Side-chain choices in a minibinder against a Nocardia RelE/ParE family toxin

The target, a type II toxin-antitoxin system RelE/ParE family toxin from Nocardia: MCWVLYEILAEPEVVEFLYQLDPAGRAAADHRACLLAEQGPTLGEPYSRNLGDGVRELRFALSTSQQARITYWFPGGPLIIMLTAFIKQRQREMREVERAKLARKLCEAQHDRTYEHIITL

The starting design, a 91-residue minibinder: QKRKVILYPGMTQLEVFLKNAIVYQLFKVYKLEGGKDPKKFKRILKRASEENDMDFLYRVYKKFEKKYKNDPKFKKHLDILERLFKRWENR

Co-folded model of the target and the binder:
């Protein structure tokens, strides 16, 4: 149970990623997602990184050797939409940043702002 | 202004994310079929959020599926909903 300012929506990729985690990984993801929902845009380093173009990256350890990344953006109202998720790999960083920026543009084109009003009531 | 996220008994935060994803996809189908009355969809959202009635959300999805399963305009959203409900069943 956590105190929140924001409701988190997750694209299907992120949902599938989270359900593939073991119980410890799910607990870590849950804690970081609660922190994000509680702090919204004020969440910063080391928990979140700004990638540019309105896209941010939630960061957390899954294990001593694995780091997870979940990208997200703020469409408006009390919402956060999580776009992509992956295990950090050095050779994939630039591709993952570009993929997240494209995912945000596609997500924004399809987002209906009336949903924001409906969920606030 | 902060509010407490209150999980229904028996729901983890991941299950709440899954429910939210399902509701959002149902909203997209509703808008795609030409839904102009937000009150109709607000009833769905209210029931799903306040009553934690996943069986109700499944019935809404199945109505959309029966109506639109052969319409390529809806295929993407119905495929996503199928996967999300499968995850819910296997949670």
């Amino acid at each position: 149970m956590c105190w929140v300012l924001y409701e988190i929506l997750a694209e299907p990729e992120v949902v599938e990623f989270l359900y593939q985690l073991d119980p410890a990984g799910r607990a870590a993801a849950d804690h970081r997602a609660c922190l994000l929902a509680e702090q919204g845009p004020t969440l910063g380093e080391p928990y979140s990184r700004n990638l540019g173009d309105g896209v941010r990256e939630l960061r957390f350890a899954l294990s001593t050797s694995q780091q997870a990344r979940i990208t997200y953006w703020f469409p408006g109202g009390p919402l956060i939409i999580m776009l992509t998720a992956f295990i950090k790999q050095r050779q994939r960083e630039m591709r993952e940043v570009e993929r997240a920026k494209l995912a945000r543009k596609l997500c924004e084109a399809q987002h209906d702002r009336t949903y924001e009003h409906i969920i606030t009531l | 202004q902060k509010r407490k996220v209150i999980l229904y008994p028996g729901m983890t935060q991941l299950e709440v994310f899954l429910k939210n994803a399902i509701v959002y996809q149902l909203f997209k189908v509703y808008k795609l079929e030409g839904g102009k009355d937000p009150k109709k969809f607000k009833r769905i959202l209210k029931r799903a959020s306040e009553e934690n009635d996943m069986d109700f959300l499944y019935r809404v999805y199945k109505k959309f599926e029966k109506k639109y399963k052969n319409d390529p305009k809806f295929k993407k959203h119905l495929d996503i909903l199928e996967r999300l409900f499968k995850r819910w069943e296997n949670r």

The binder's first helix lies across a largely hydrophobic target surface that includes Ile8, Leu9, Leu18, Tyr19 and Tyr115. Its N-terminal segment runs beside target Met1 to Leu5, its second helix meets target Ile118, and its fourth reaches target Pro12 and Tyr19. All structures and binding effects described here are computed, with none measured.

What does Q1M do at the binder's N-terminus?

Prediction: Predicted affinity stays about level with the starting design. Binder Gln1 only grazes target Leu5, and methionine finds no lasting partner for its hydrophobic side chain. Binder Val5 also loses contact with target Cys2.

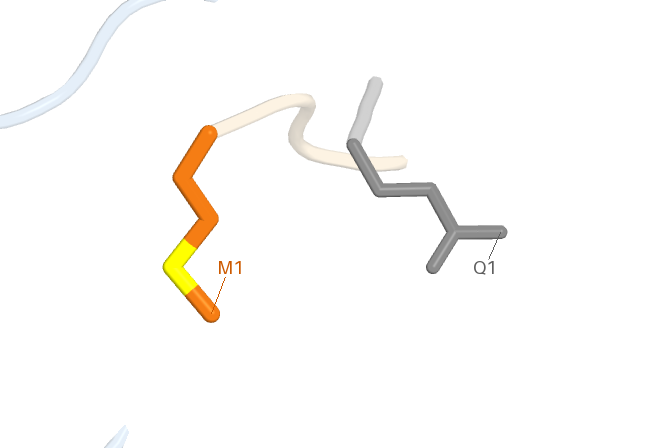
Q1M, with the old binder laid onto the new pose, the old side chain gray and the new orange; target residues, blue in close-ups, are too distant to be drawn here. These views use one predicted model apiece and draw its polar contacts as dashes; the description keeps to bonds found in a majority of the models.

How does R91L fare at the other end of the chain?

Prediction: The variant is a poorer predicted binder. Binder Arg91 brushes target Tyr19, and with leucine no reliable pose emerges. A charged residue may suit this terminus better, but so faint a contact does not explain the loss.

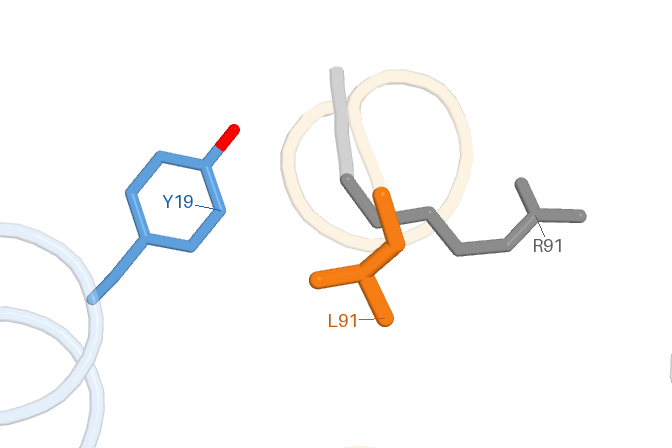
R91L, shown with target Tyr19.

What follows from F27W, in the first helix?

Prediction: The predicted effect is neutral. Binder Phe27 rests against target Asp112 and Tyr115, and the larger tryptophan also reaches Thr114 and Ile118. Meanwhile the binder's N-terminal segment loses contacts with target Cys2 and Leu5, which may offset the wider coverage.

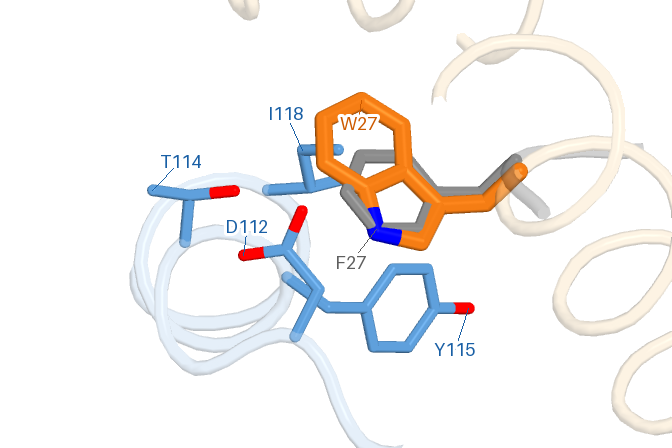
F27W beside target Asp112, Thr114, Tyr115 and Ile118.

How does L14W, earlier in that helix, compare?

Prediction: Predicted affinity decreases. Binder Leu14 nestles among target Leu18, Tyr19 and Arg26, whereas the tryptophan variant cannot be placed with confidence. A space that fits leucine is probably too tight for a rigid double ring.

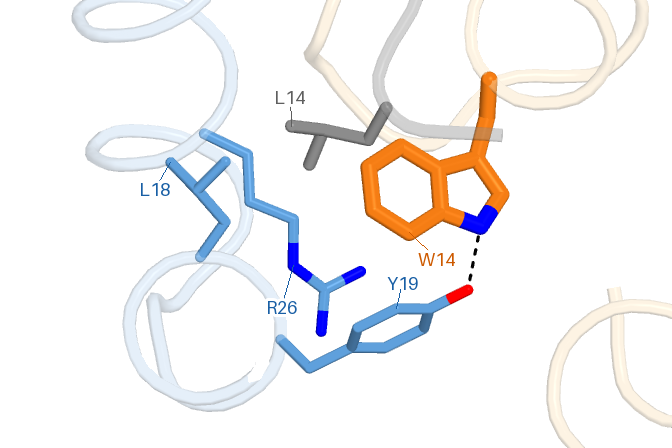
L14W among target Leu18, Tyr19 and Arg26.

What happens with R91V?

Prediction: This variant is expected to be a weaker binder. Arginine's light touch on target Tyr19 gives way to an uncertain pose. Valine and leucine both replace a positive charge with hydrocarbon, which suggests that charge or polarity matters here, although the contacts cannot show how.

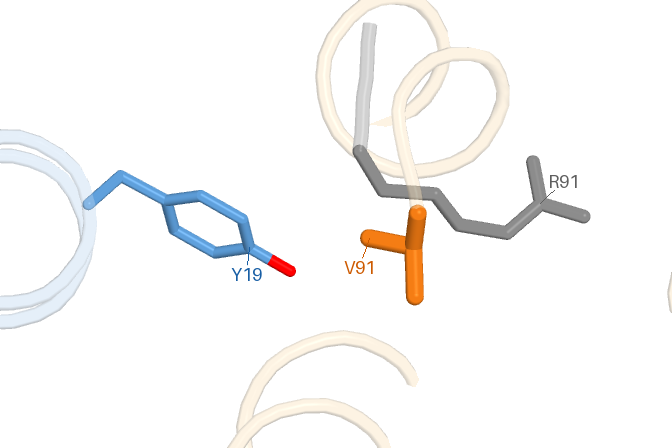
R91V, shown with target Tyr19.

What does the charge reversal K76E do in the fourth helix?

Prediction: Predicted affinity is essentially unchanged. Binder Lys76 scarcely reaches target Gln110, and glutamate holds no steady contact. The position seems too peripheral for its charge to count.

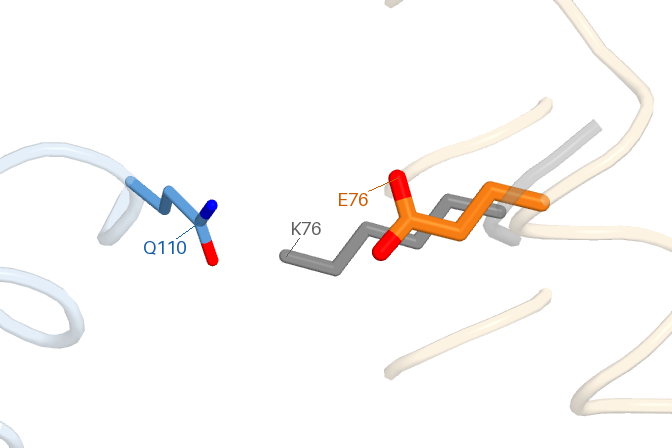
K76E, shown with target Gln110.

What is the effect of F17I, in the first helix?

Prediction: Predicted affinity increases greatly, and F17I is carried forward as the best design so far. Binder Phe17 lies against target Ile8, Leu18 and Ala33; isoleucine keeps Ile8 and Leu18 but gives up Ala33. The binder's N-terminal contacts also shift. Its Ile6 gains a backbone hydrogen bond with target Val4, and its Val5 leaves target Cys2 for Trp3 and Leu5, which binder Lys2 releases. A smaller, still hydrophobic side chain plausibly lets helix and strand settle better together.

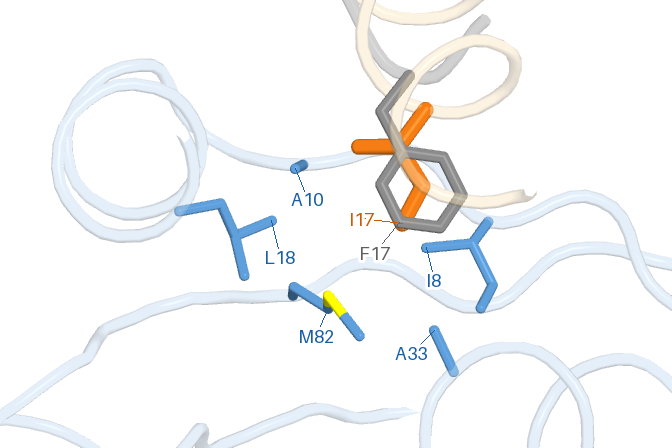
F17I amid target Ile8, Ala10, Leu18, Ala33 and Met82.

With F17I in place, what does I6W do in the binder's strand?

Prediction: The variant is a comparable predicted binder. Tryptophan keeps the backbone hydrogen bond to target Val4 and the packing against Val4 and Glu7, and extends to target Leu5 and Pro78. Binder Ile17 also picks up target Met82. The backbone pairing, available to either residue, may matter more than the added surface.

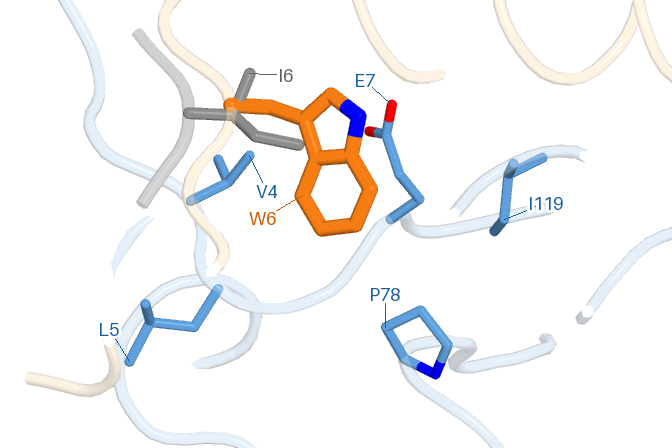
I6W with target Val4, Leu5, Glu7, Pro78 and Ile119.

And V5L, next door?

Prediction: Predicted affinity holds steady. Like valine, leucine at binder position 5 touches target Trp3 and Leu5, so its extra carbon finds no new partner. Binder Ile17 gains target Met82, while binder Ile6 loses its packing against target Val4.

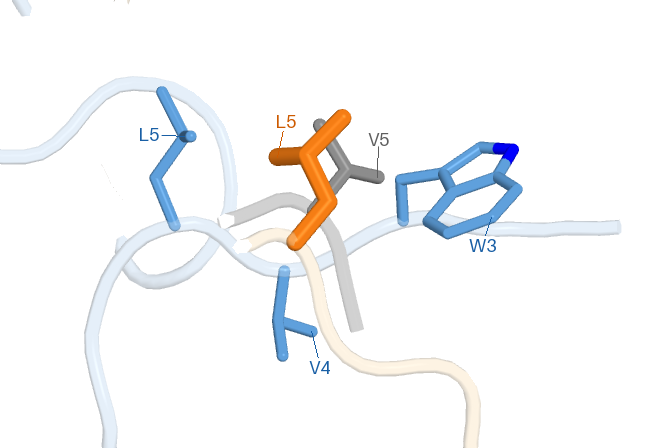
V5L beside target Trp3, Val4 and Leu5.

How does R3K fare in the N-terminal loop?

Prediction: The predicted effect is negligible. Binder Arg3 leans on target Tyr6 and hydrogen-bonds to it, while lysine keeps the charge but neither interaction. A hydrogen bond from a loop may be worth little when water can replace it.

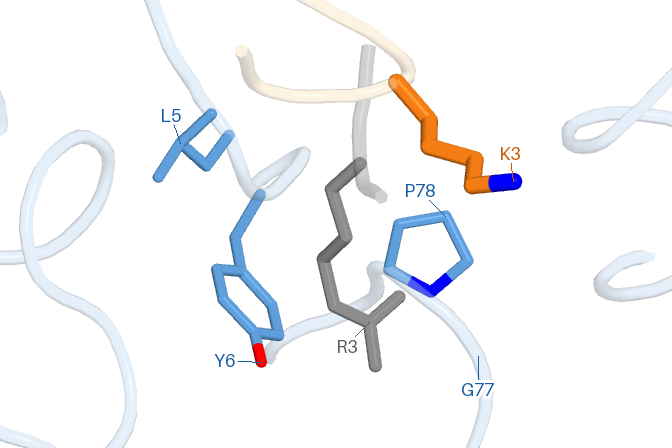
R3K with target Leu5, Tyr6, Gly77 and Pro78.

What comes of L7I, in the strand?

Prediction: The variant is expected to bind about as strongly as the best design so far. Both isomers lie against target Met1 and Trp3, a patch that apparently accepts either branching pattern. Binder Arg3 also meets target Pro78, and binder Ile17 meets target Met82, with no evident benefit.

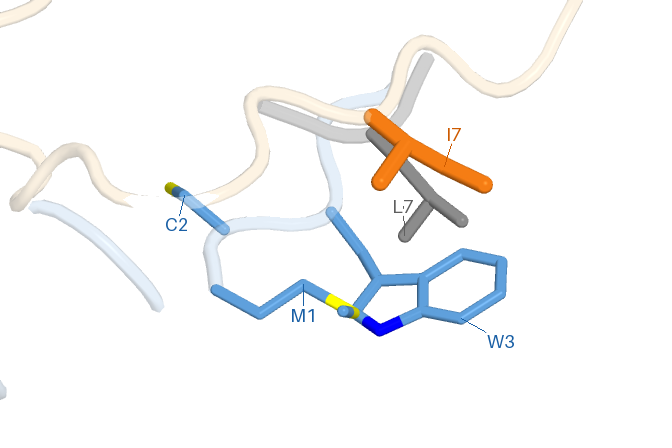
L7I beside target Met1, Cys2 and Trp3.

What does L45F do in the second helix?

Prediction: Predicted affinity hardly moves. Binder Leu45 touches target Ile118, whereas phenylalanine, though larger, has no persistent target contact. Binder Phe41 now meets Ile118 instead, perhaps making up the difference.

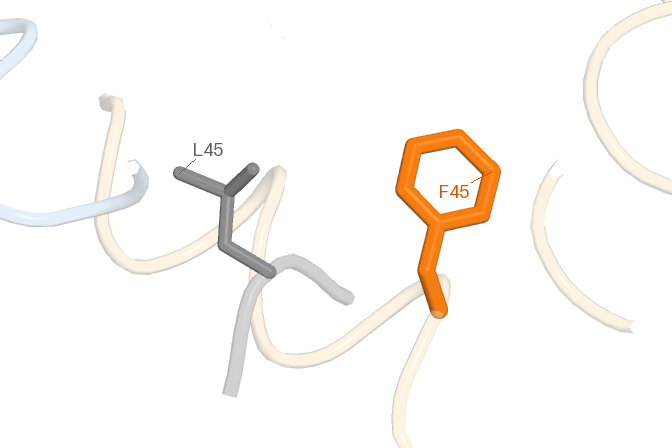
L45F, with the old binder laid onto the new pose and no target residue near enough to draw.

How does Y8R compare, just beyond the strand?

Prediction: It is a similar predicted binder. Binder Tyr8 covers target Val4 and Glu7 and hydrogen-bonds to the latter. Arginine could in principle pair with that glutamate, but forms no stable contact. Binder Leu7 also loses target Trp3, and binder Ile17 loses target Leu18. The contacts do not explain why these losses are tolerated.

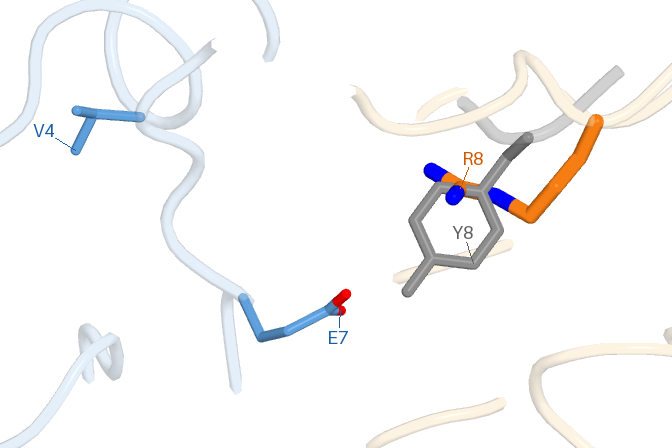
Y8R with target Val4 and Glu7.

What happens with R83K, in the fourth helix?

Prediction: The predicted effect is neutral. Binder Arg83 only skims target Glu16, and lysine settles against it more fully. Both offer a positive charge near this acidic residue, which may make them interchangeable.

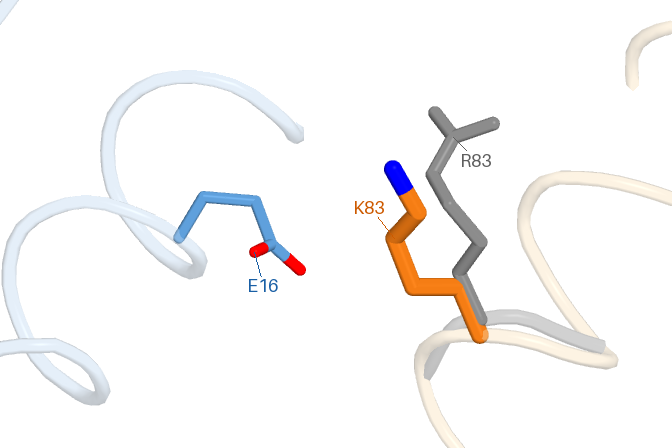
R83K beside target Glu16.

Back at the N-terminus, what does Q1W do?

Prediction: Predicted affinity remains about the same. In the F17I design, neither glutamine nor tryptophan at binder position 1 stays in touch with the target, so the large ring appears to go unused. Binder Ile6 loses its packing against target Val4.

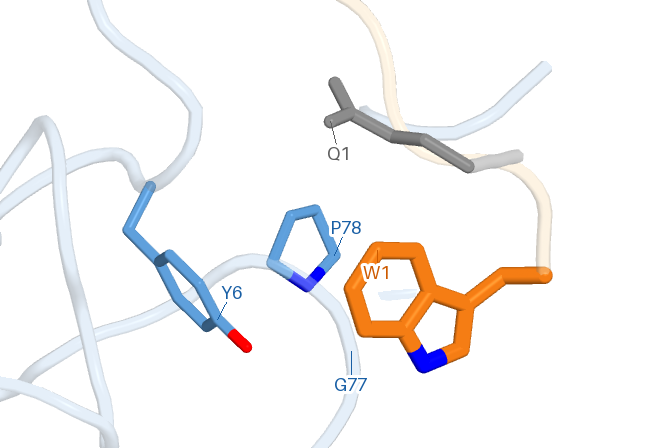
Q1W, with the old binder laid onto the new pose, near target Tyr6, Gly77 and Pro78.

And a small side chain there, with Q1A?

Prediction: The variant is expected to be neither a stronger nor a weaker binder. Alanine, like glutamine, has no regular target partner, though binder Ile17 gains target Met82 and binder Phe41 gains target Ile118. With methionine, tryptophan and alanine all neutral, this terminus seems indifferent to size.

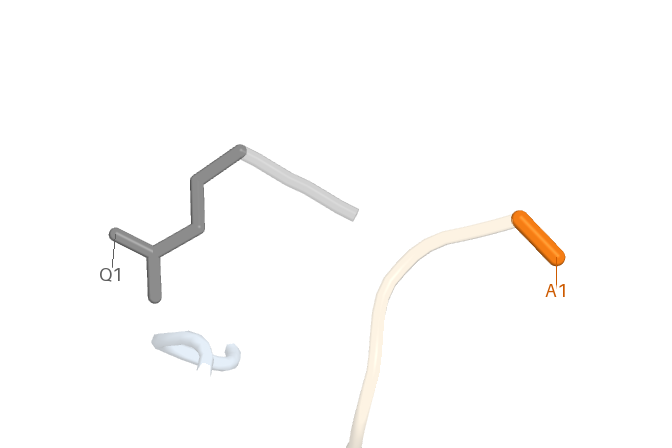
Q1A, with the old binder laid onto the new pose and no target residue near enough to draw.

What is the effect of K42L, in the second helix?

Prediction: The variant is a better predicted binder, and K42L is kept. Binder Lys42 touches target Ile118 and Leu121; leucine retains Ile118 and trades Leu121 for target Thr114 and Tyr115. A branched, uncharged side chain probably suits this largely nonpolar helical face better than lysine, whose charge is costly to bury. Binder Asn20, Lys31 and Lys39 gain packing against target Glu7, Asp112 and Ile118, respectively. In exchange, binder Val5 leaves target Leu5, binder Leu7 leaves target Met1, and binder Tyr8 loses its hydrogen bond to target Glu7.

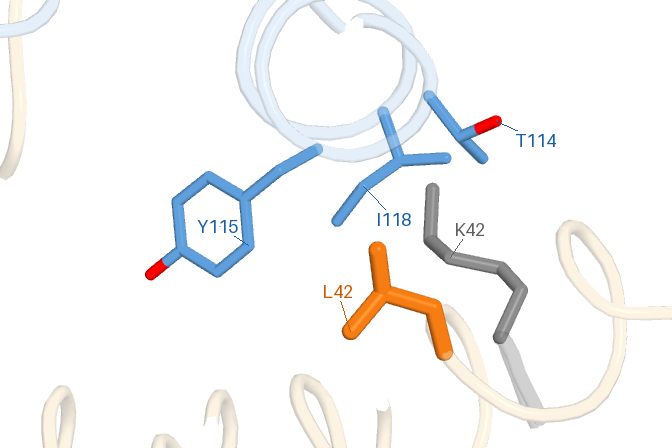
K42L, with the old binder laid onto the new pose, beside target Thr114, Tyr115 and Ile118.

The best design overall is F17I/K42L, a far better predicted binder than the start, with a confidently modelled interface: QKRKVILYPGMTQLEVILKNAIVYQLFKVYKLEGGKDPKKFLRILKRASEENDMDFLYRVYKKFEKKYKNDPKFKKHLDILERLFKRWENR

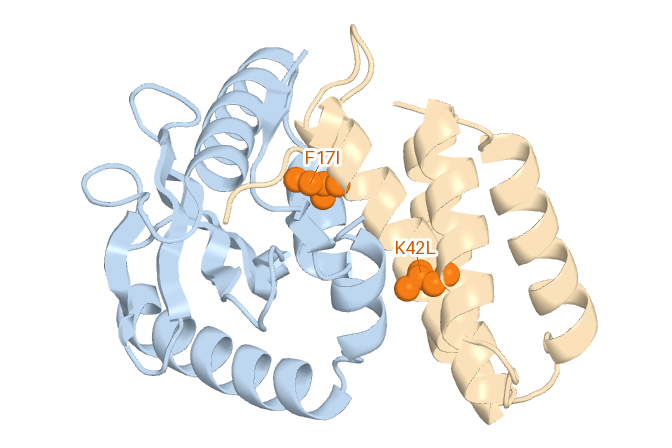
The whole final complex, with the target pale blue, the binder pale orange and the F17I/K42L side chains as orange spheres.

The predictions favor medium-sized aliphatic side chains at the target's hydrophobic patches. Binder position 17 does much better with isoleucine than phenylalanine against target Ile8. Position 42 prefers leucine to lysine against target Thr114, Tyr115 and Ile118, and position 14 prefers leucine to tryptophan beside target Leu18, Tyr19 and Arg26. At binder position 27, near target Asp112, phenylalanine and tryptophan serve about equally.

Polar contacts surround this packing in the final model. Binder Asn20 hydrogen-bonds to target Glu7 and the Ile8 backbone, and binder Tyr24 to target His111 and the Asp112 backbone. Salt bridges join binder Lys31 to target Asp112, binder Lys46 to target Glu7, and binder Arg83 and Arg87 to target Glu16. Of these binder positions only 83 is varied, so their value is inferred from the structure.

The predictions argue against bulky aromatic rings at binder positions 14 and 17, and against replacing binder Arg91 with leucine or valine. They show little to gain from the mutations tried in the binder's N-terminal loop and strand, or at positions 45, 76 and 83. Against this target, predicted affinity appears to depend more on how well a side chain fits than on how much surface it reaches.